# Side-chain recognition between a minibinder and an Aeromonas acetyltransferase

A lone tryptophan, set in a loop beside two aspartates, marked the binding site on this Aeromonas acetyltransferase. The rest of the site was built largely from strands and hydrophobic helical surfaces, against which a 63-residue minibinder laid its second and third helices.

Target sequence: MDLELGVGPINESDWAYLSGGYGLLNWEVGLTKYGNDDWSFDVALKVAPGMNTLDAAILGVYKTETDTLEMHLVESFIRNPQHPLKGRVFEMMVIASYLFIAAVDGTNVRLVDVGPELTTYYRTFGFETDGQDMVQTVSGLAEQFIMIVAGTSDADNME

Starting binder sequence: NETVPERLYREFEAAYRAAHAAGDGKAQMEVILDYFKKMYKETSRQDFKNGVISALGLFIKNL

Folding the sequences together gives this model.
């Protein structure tokens, strides 16, 4: 993929956009509650010159008491069907959550308050329903990471 | 004078590019994990979080 990508934390400009109603999710509440947490994990994705508009945003927090990365907000703002990342933001969320949880030797990633229309989709990545949430283990995410890498590269010796 | 985060990223980038050029998905994963564990162990929480994001960017750019 030969995109001009801007991947970074949610900066002050992004925070203002998101809190001002840029997306459909309640980013103001989420960012106020978690955005300055010492264990926050926030990602802003921007594709194209200028990098002044968000294509996706992710907000999570790692809970040391349960060794769980809680993913609270994941939203794509991509509307152009020709956009090379259209339909791939959740794959990136899976990758990002795995990278984080594996690095801190955590055990689970929990998708918080999942809409019922998304449960079948998240189950394809091995997440399982737990009340209003969905949970996946770090070893299950490792398998998903390997499959994503094999599907997008010339790696060919994986079982 | 290169900082610890700068050294770790430089070493990571070189190893990652080699694994990516070889098409070795397991090596790519191992390189990324080694980098993140070193960042977690040897740098501040903020430097660690920035490192995770930088590595994610490199991974996505090379999809």
């Amino acid at each position: 993929m030969d995109l001009e990508l801007g991947v970074g934390p949610i900066n002050e400009s992004d925070w203002a956009y998101l809190s001002g109603g840029y997306g459909l999710l309640n980013w103001e509440v989420g960012l106020t509650k978690y955005g300055n947490d010492d264990w926050s994990f926030d990602v802003a994705l921007k594709v194209a010159p200028g990098m002044n508009t968000l294509d996706a945003a992710i907000l999570g927090v790692y809970k040391t008491e349960t060794d769980t990365l809680e993913m609270h907000l994941v939203e794509s703002f991509i509307r152009n069907p020709q956009h090379p990342l259209k339909g791939r933001v959740f794959e990136m969320m899976v990758i990002a959550s795995y990278l984080f949880i594996a690095a801190v030797d955590g055990t689970n990633v929990r998708l918080v308050d999942v809409g019922p229309e998304l449960t079948t989709y998240y189950r394809t990545f091995g997440f399982e329903t737990d009340g209003q949430d969905m949970v996946q283990t770090v070893s299950g995410l490792a398998e998903q990471f390997i499959m994503i890498v094999a599907g997008t590269s010339d790696a060919d010796n994986m079982e | 004078n290169e900082t610890v985060p700068e050294r770790l990223y430089r070493e990571f980038e070189a190893a990652y590019r080699a694994a990516h050029a070889a098409g070795d998905g397991k090596a790519q994963m191992e390189v990324i994990l080694d980098y993140f564990k070193k960042m977690y162990k040897e740098t501040s929480r903020q430097d660690f979080k920035n490192g995770v994001i930088s590595a994610l960017g490199l991974f996505i750019k090379n999809l």

Nothing was measured at the bench; all structures and outcomes were computed predictions. Each mutant was compared with the parent, meaning the best design up to that point, and mutations were carried forward only when a mutant became the new parent.

## L33F

L33F, in helix 2, left the score about unchanged. The binder's leucine had rested on target Tyr98, and the larger phenylalanine reached Ala102 as well. Elsewhere, binder Ile53 gained target Val43 while binder Tyr40 lost target Trp39. The ring seemed to fit without offering a net advantage.

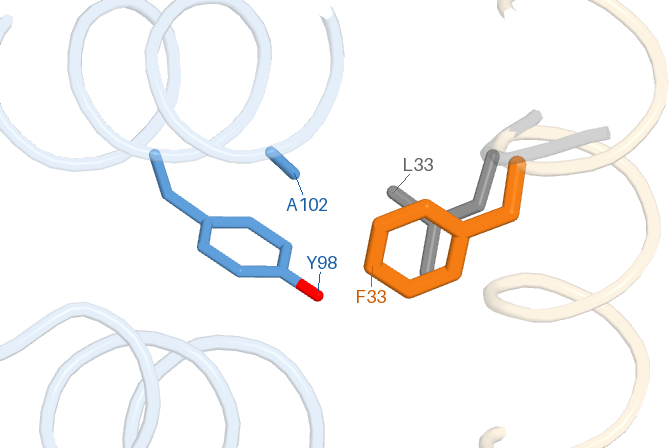
L33F, with the old side chain in gray, the new one in orange, and target Tyr98 and Ala102 in blue. The close-ups each come from a single predicted structure, whose polar contacts are dashed; some don't hold up in repeat predictions, and the text doesn't count them.

## R45L and I53R

The helix 3 pair R45L and I53R was superior by the score and gave the new parent. Binder Leu45 surrendered a salt bridge to target Asp38 but stayed against Trp39. Binder Arg53 kept the isoleucine's contacts with target Val7, Gly8 and Pro9, and added a salt bridge to Asp42 and a hydrogen bond to its backbone. Arginine plausibly suited this spot because its stem can pack while its tip pairs with an acid, although neither mutation was tested alone.

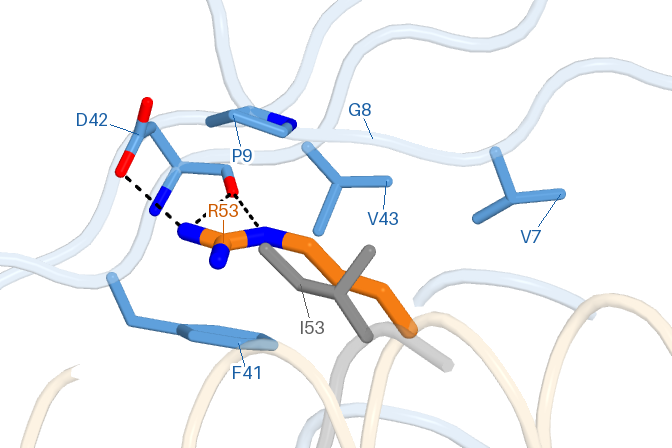
I53R beside target Val7, Gly8, Pro9 and Asp42.

## F36A

With F36A in helix 2, the mutant was far superior by the score and became the parent. Alanine touched target Leu99, as phenylalanine had. Binder Gln28 gained target Val149, binder Tyr40 gained target Ala103, and binder Leu33 moved from target Ala102 to Tyr98, while binder Lys37 lost its salt bridge to target Asp105. Removing the ring may have let the helix settle more comfortably, but the contacts alone did not explain so large a gain.

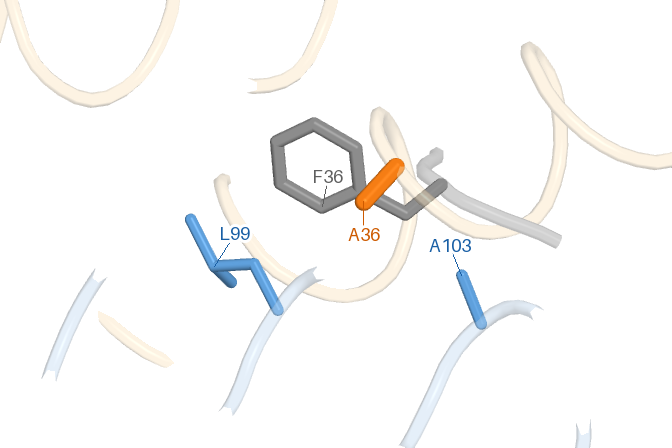
F36A with target Leu99 and Ala103.

## F48I and A55E

Together, F48I and A55E in helix 3 proved far inferior by the score. Binder Phe48 had spanned target Phe100, Ala103 and Val104, whereas isoleucine missed Ala103. Binder Glu55 pressed on target Leu99, which alanine had only grazed. Either the lost ring or a charge placed against a hydrophobic residue could have been responsible.

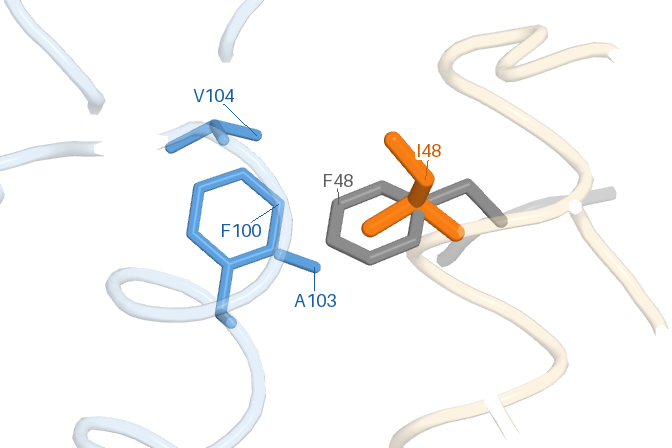
F48I facing target Phe100, Ala103 and Val104.

## R53N and F59Q

The mutant carrying R53N and F59Q, both in helix 3, was inferior by the score. Binder Asn53 retained the hydrogen bond to the backbone of target Asp42 but lost the salt bridge and the contact with Pro9. Binder Phe59 had lain among target Met92, Ile95, Ile148 and Val149, a nonpolar patch that glutamine merely skimmed. Both losses may have contributed.

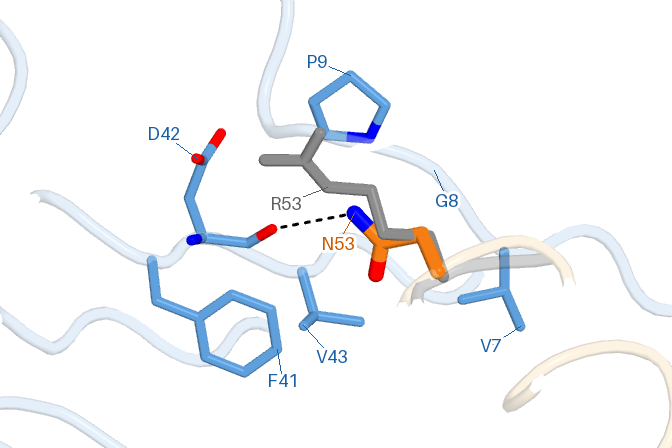
R53N near target Val7, Gly8, Pro9 and Asp42.

## F48W

On its own, F48W made the design far inferior by the score. Tryptophan met the same target residues as phenylalanine: Phe100, Ala103 and Val104. Farther along helix 3, however, binder Lys49 lost target Phe41 and binder Val52 lost target Ala96. The bulkier indole may have kept its place at the expense of its neighbours' fit.

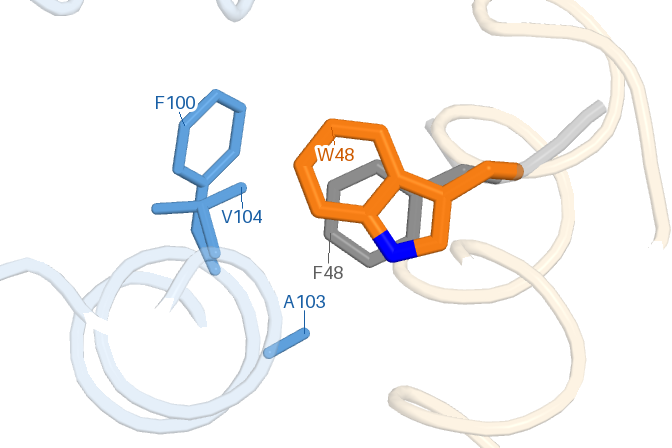
F48W against target Phe100, Ala103 and Val104.

## Y40E and F48D

Two acidic mutations, Y40E in helix 2 and F48D in helix 3, gave a far inferior score. Binder Glu40 kept target Ala103 but abandoned the tyrosine's contacts with Trp39 and Val104, and lay near the like charge of Asp105. Binder Asp48 reached only target Ala103. Lost aromatic packing and charge repulsion probably compounded each other.

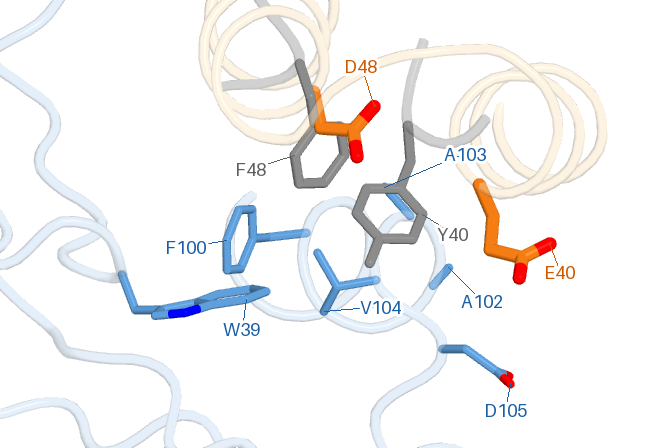
Y40E and F48D with target Trp39, Phe100, Ala103, Val104 and Asp105.

## G23S and F59P

G23S in a loop, combined with F59P in helix 3, was far inferior by the score. The mutant could not be placed reliably on the target. Binder Gly23 had made no consistent contact, whereas Phe59 had covered a hydrophobic patch. Proline both removes that ring and disrupts helical hydrogen bonding, making it the likelier cause, though an unproven one.

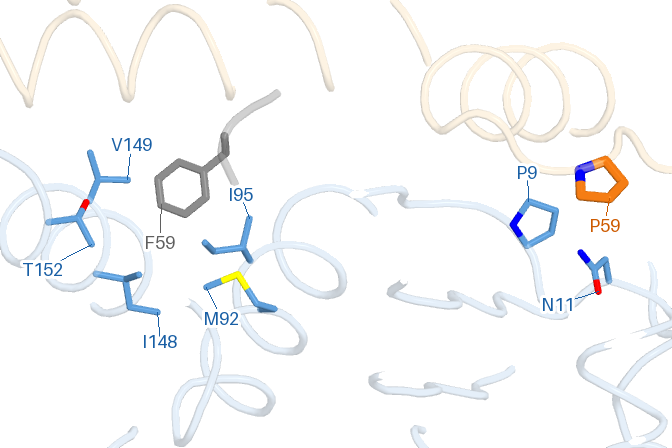
F59P, overlaid on the parent's pose, with target Met92, Ile95, Ile148 and Val149.

## Q28K and L56F

By the score, Q28K in helix 2 with L56F in helix 3 was inferior to the parent. Binder Lys28 gave up the glutamine's contact with target Val149. Binder Phe56 kept the leucine's target partners, Val7, Met92 and Ile95, and added Val43 and Ala96, but binder Val52 lost Ala96 and binder Lys49 lost target Phe41. The ring may have crowded a space that leucine already filled adequately.

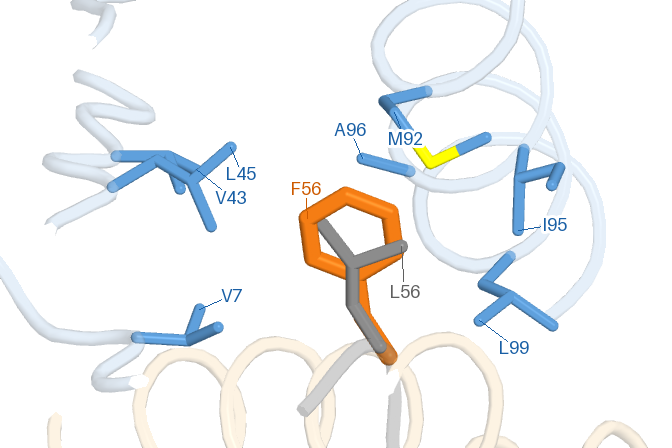
L56F among target Val7, Val43, Met92, Ile95 and Ala96.

## L56R and I60L

L56R and I60L, toward the end of helix 3, yielded a mutant far inferior by the score. No dependable arrangement of the complex emerged. In the parent, binder Leu56 had occupied nonpolar surroundings and binder Ile60 had touched target Leu5, Leu85 and Met92. Burying arginine's charge seemed more likely to be costly than exchanging isoleucine for its isomer, but the effects were not separated.

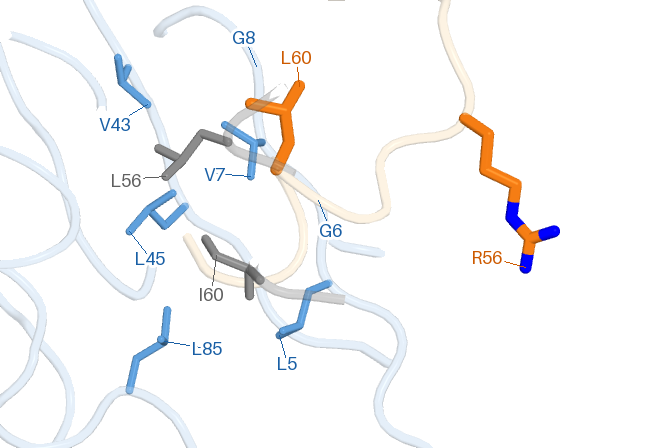
L56R and I60L, overlaid on the parent's pose, with target Leu5, Val7, Val43 and Leu85.

## G23N and R53Y

The loop mutation G23N, paired with R53Y, was inferior by the score. Binder Asn23 only brushed target Ser153. Binder Tyr53 lay across target Val7, Gly8, Pro9, Asp42 and Val43 and kept the backbone hydrogen bond, but could not form the salt bridge. Broader packing apparently did not replace the charge pair, assuming the loop change mattered little.

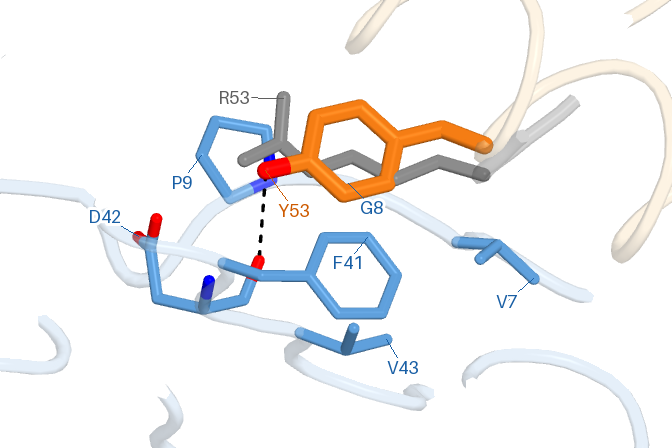
R53Y with target Val7, Gly8, Pro9, Asp42 and Val43.

## R53N and L56Y

When R53N was joined by L56Y, the result was far inferior by the score. Binder Asn53 again lacked the salt bridge to target Asp42. Binder Tyr56 added target Val43 and Ala96 and a hydrogen bond to the backbone of Met92, while binder Val52 parted from target Ala96 and Leu99. As with L56F, an aromatic ring here appeared to displace a neighbour, though its share of the decline was unknown.

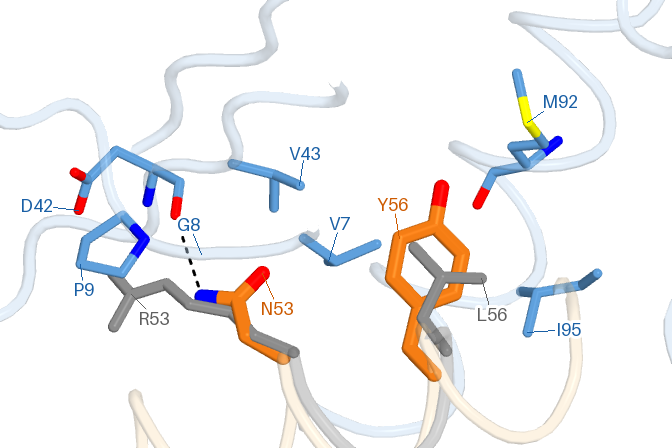
L56Y and R53N with target Val7, Asp42, Val43, Met92 and Ile95.

## K49T and R53F

A far inferior score followed K49T and R53F in helix 3. Binder Lys49 had hydrogen-bonded to the backbone of target Asp38 and Ser40 and leaned on Phe41; the shorter threonine scarcely reached the target. Binder Phe53 packed widely but made neither of arginine's polar bonds to target Asp42. The helix thus lost two polar anchors, a likely reason for the drop.

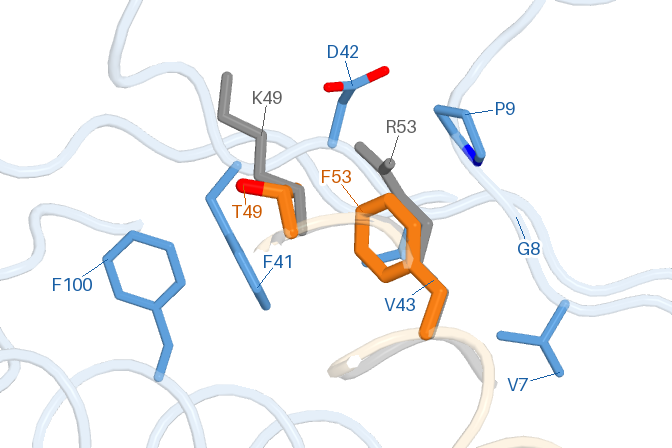
R53F and K49T with target Val7, Pro9, Phe41, Asp42 and Phe100.

## F48V

The single mutation F48V was far inferior by the score. Valine held target Phe100 but fell short of Ala103 and Val104. Binder Leu45 and Val52 also came to touch Phe100, evidently without making up the difference. Taken with F48W, this suggested a helical patch closely matched to the size of phenylalanine.

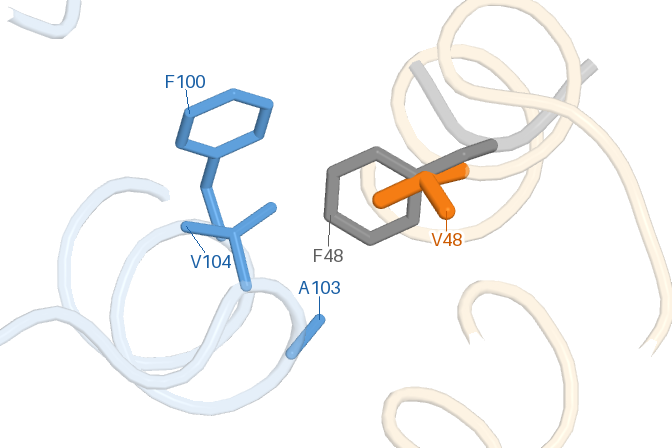
F48V opposite target Phe100, Ala103 and Val104.

## M29L and G57A

M29L in helix 2 and G57A in helix 3 scored about level with the parent, which was retained. Binder Leu29 kept methionine's contacts with target Phe145 and Ile146 and added Tyr98. Binder Ala57 rested on target Val7, which glycine had hardly reached. These additions may have been offset as binder Gln28 lost target Val149 and binder Val52 lost target Leu99.

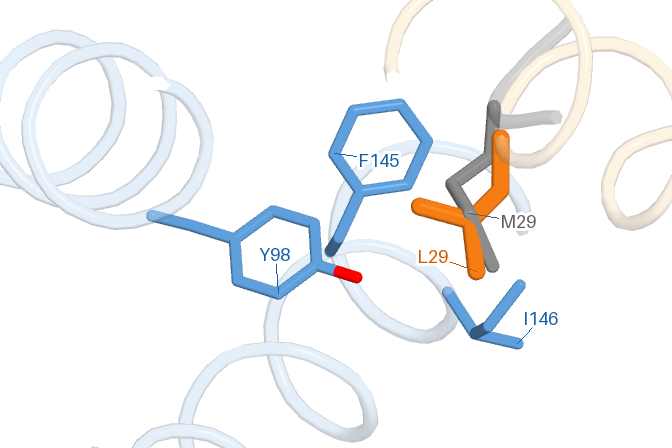
M29L beside target Tyr98, Phe145 and Ile146.

## M29R and I32A

The helix 2 mutations M29R and I32A were superior by the score and were carried into a new parent. Binder Arg29 kept target Phe145 and Ile146, extended to Tyr98 and Ala142, and hydrogen-bonded to the Ala142 backbone. Binder Ala32 retained target Leu99 but released Phe145. Binder Lys26 and Lys61 also gained target Ile146 and Leu5, respectively. Arginine again combined packing with a polar bond, and its smaller neighbour may have made room, so the credit belonged to the pair.

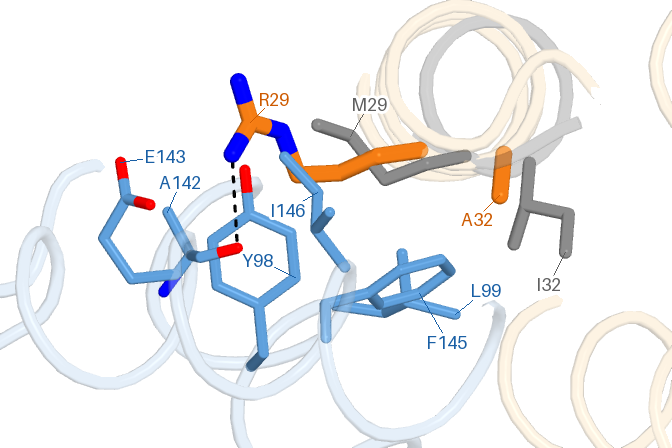
M29R and I32A with target Tyr98, Leu99, Ala142, Phe145 and Ile146.

## Q28Y and F48Y

Against this parent, Q28Y with F48Y was inferior by the score. Binder Tyr28 settled on target Phe145 and Val149, which glutamine had touched only lightly. Binder Tyr48 kept the phenylalanine's partners and added a hydrogen bond to the backbone of target Phe100. These apparent gains left the decline unexplained.

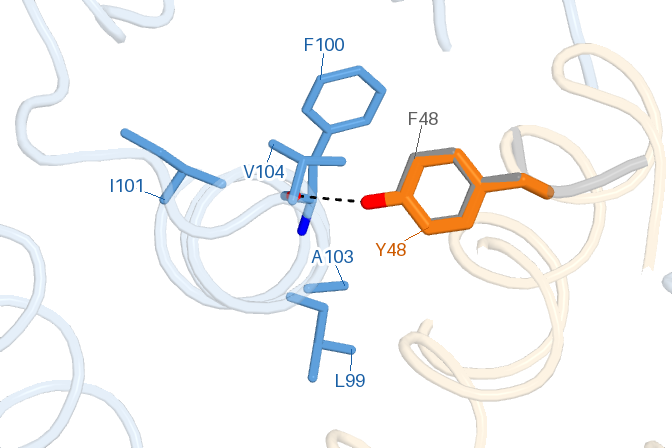
F48Y next to target Phe100, Ala103 and Val104.

## G25D

G25D, early in helix 2, made no appreciable difference to the score and was not kept. Aspartate lay against target Ile146 and Val149, where glycine had made only slight contact. The extra packing may have been cancelled by the cost of holding a carboxylate beside nonpolar side chains.

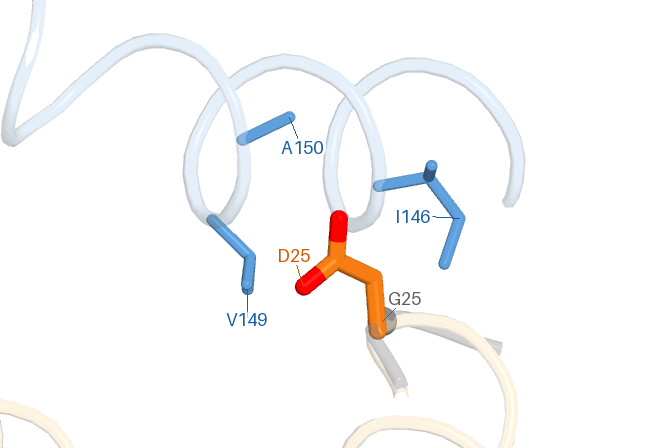
G25D near target Ile146, Val149 and Ala150.

## V52I and F59I

The helix 3 mutant with V52I and F59I was roughly equivalent by the score, so the parent stood. Binder Ile52 added target Leu99 to the valine's contacts with Phe41 and Ala96. Binder Ile59 kept target Ile95 and traded Met92, Ile148 and Val149 for Phe145. This region seemed to accept another hydrophobic arrangement, although a gain at one position could have masked a loss at the other.

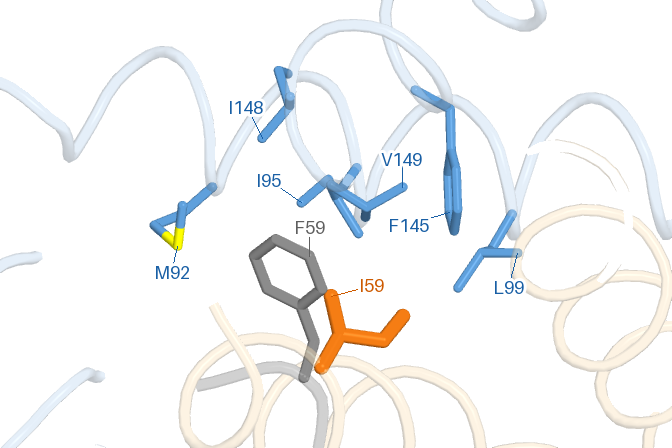
F59I among target Met92, Ile95, Phe145, Ile148 and Val149.

## M29R, I32A, F36A, R45L and I53R together

The best design overall was the M29R and I32A mutant, which also inherited F36A, R45L and I53R. It was far superior to the starting binder by the score, and its interface was predicted with confidence.

Final binder sequence: NETVPERLYREFEAAYRAAHAAGDGKAQREVALDYAKKMYKETSLQDFKNGVRSALGLFIKNL

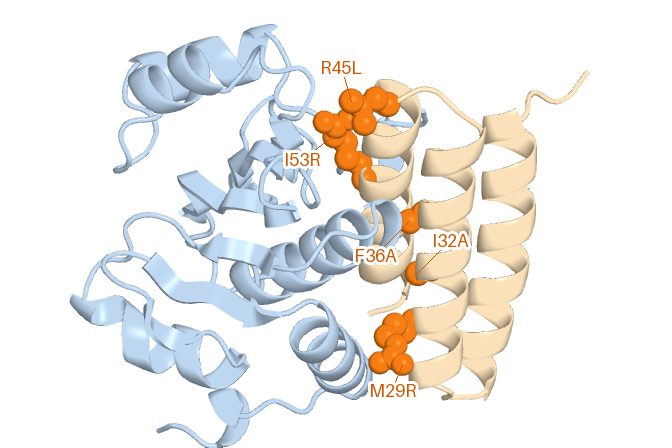
The whole final complex, with the target in pale blue, the binder in pale orange, and side chains that differ from the start as orange spheres.

The predictions favored a hydrophobic face on binder helix 3, with side chains of the proper size. Phe48 best suited target Phe100, Ala103 and Val104, and every mutant that replaced it was inferior. Valine or isoleucine at position 52, leucine at 56, a nonpolar residue such as phenylalanine at 59, and isoleucine at 60 continued that face. Binder Tyr40 and Leu45 covered target Trp39.

Around this core, the favored side chains were long and basic: binder Arg53 for target Asp42, binder Lys49 for the backbone of target Asp38 and Ser40, and binder Arg29 for the backbone of target Ala142. The evidence for each came from paired mutations. On binder helix 2, alanine was preferred opposite target Leu99, clearly at position 36 and, in company with Arg29, at 32.

The same predictions argued against aromatic or charged residues at binder position 56, glutamine or proline at 59, acids at 40, 48 or 55, and loss of the salt bridge from 53, though these too were seen only in combinations. Added contact alone was a poor guide to predicted binding, which was best where side chains fitted without crowding and polar tips found partners.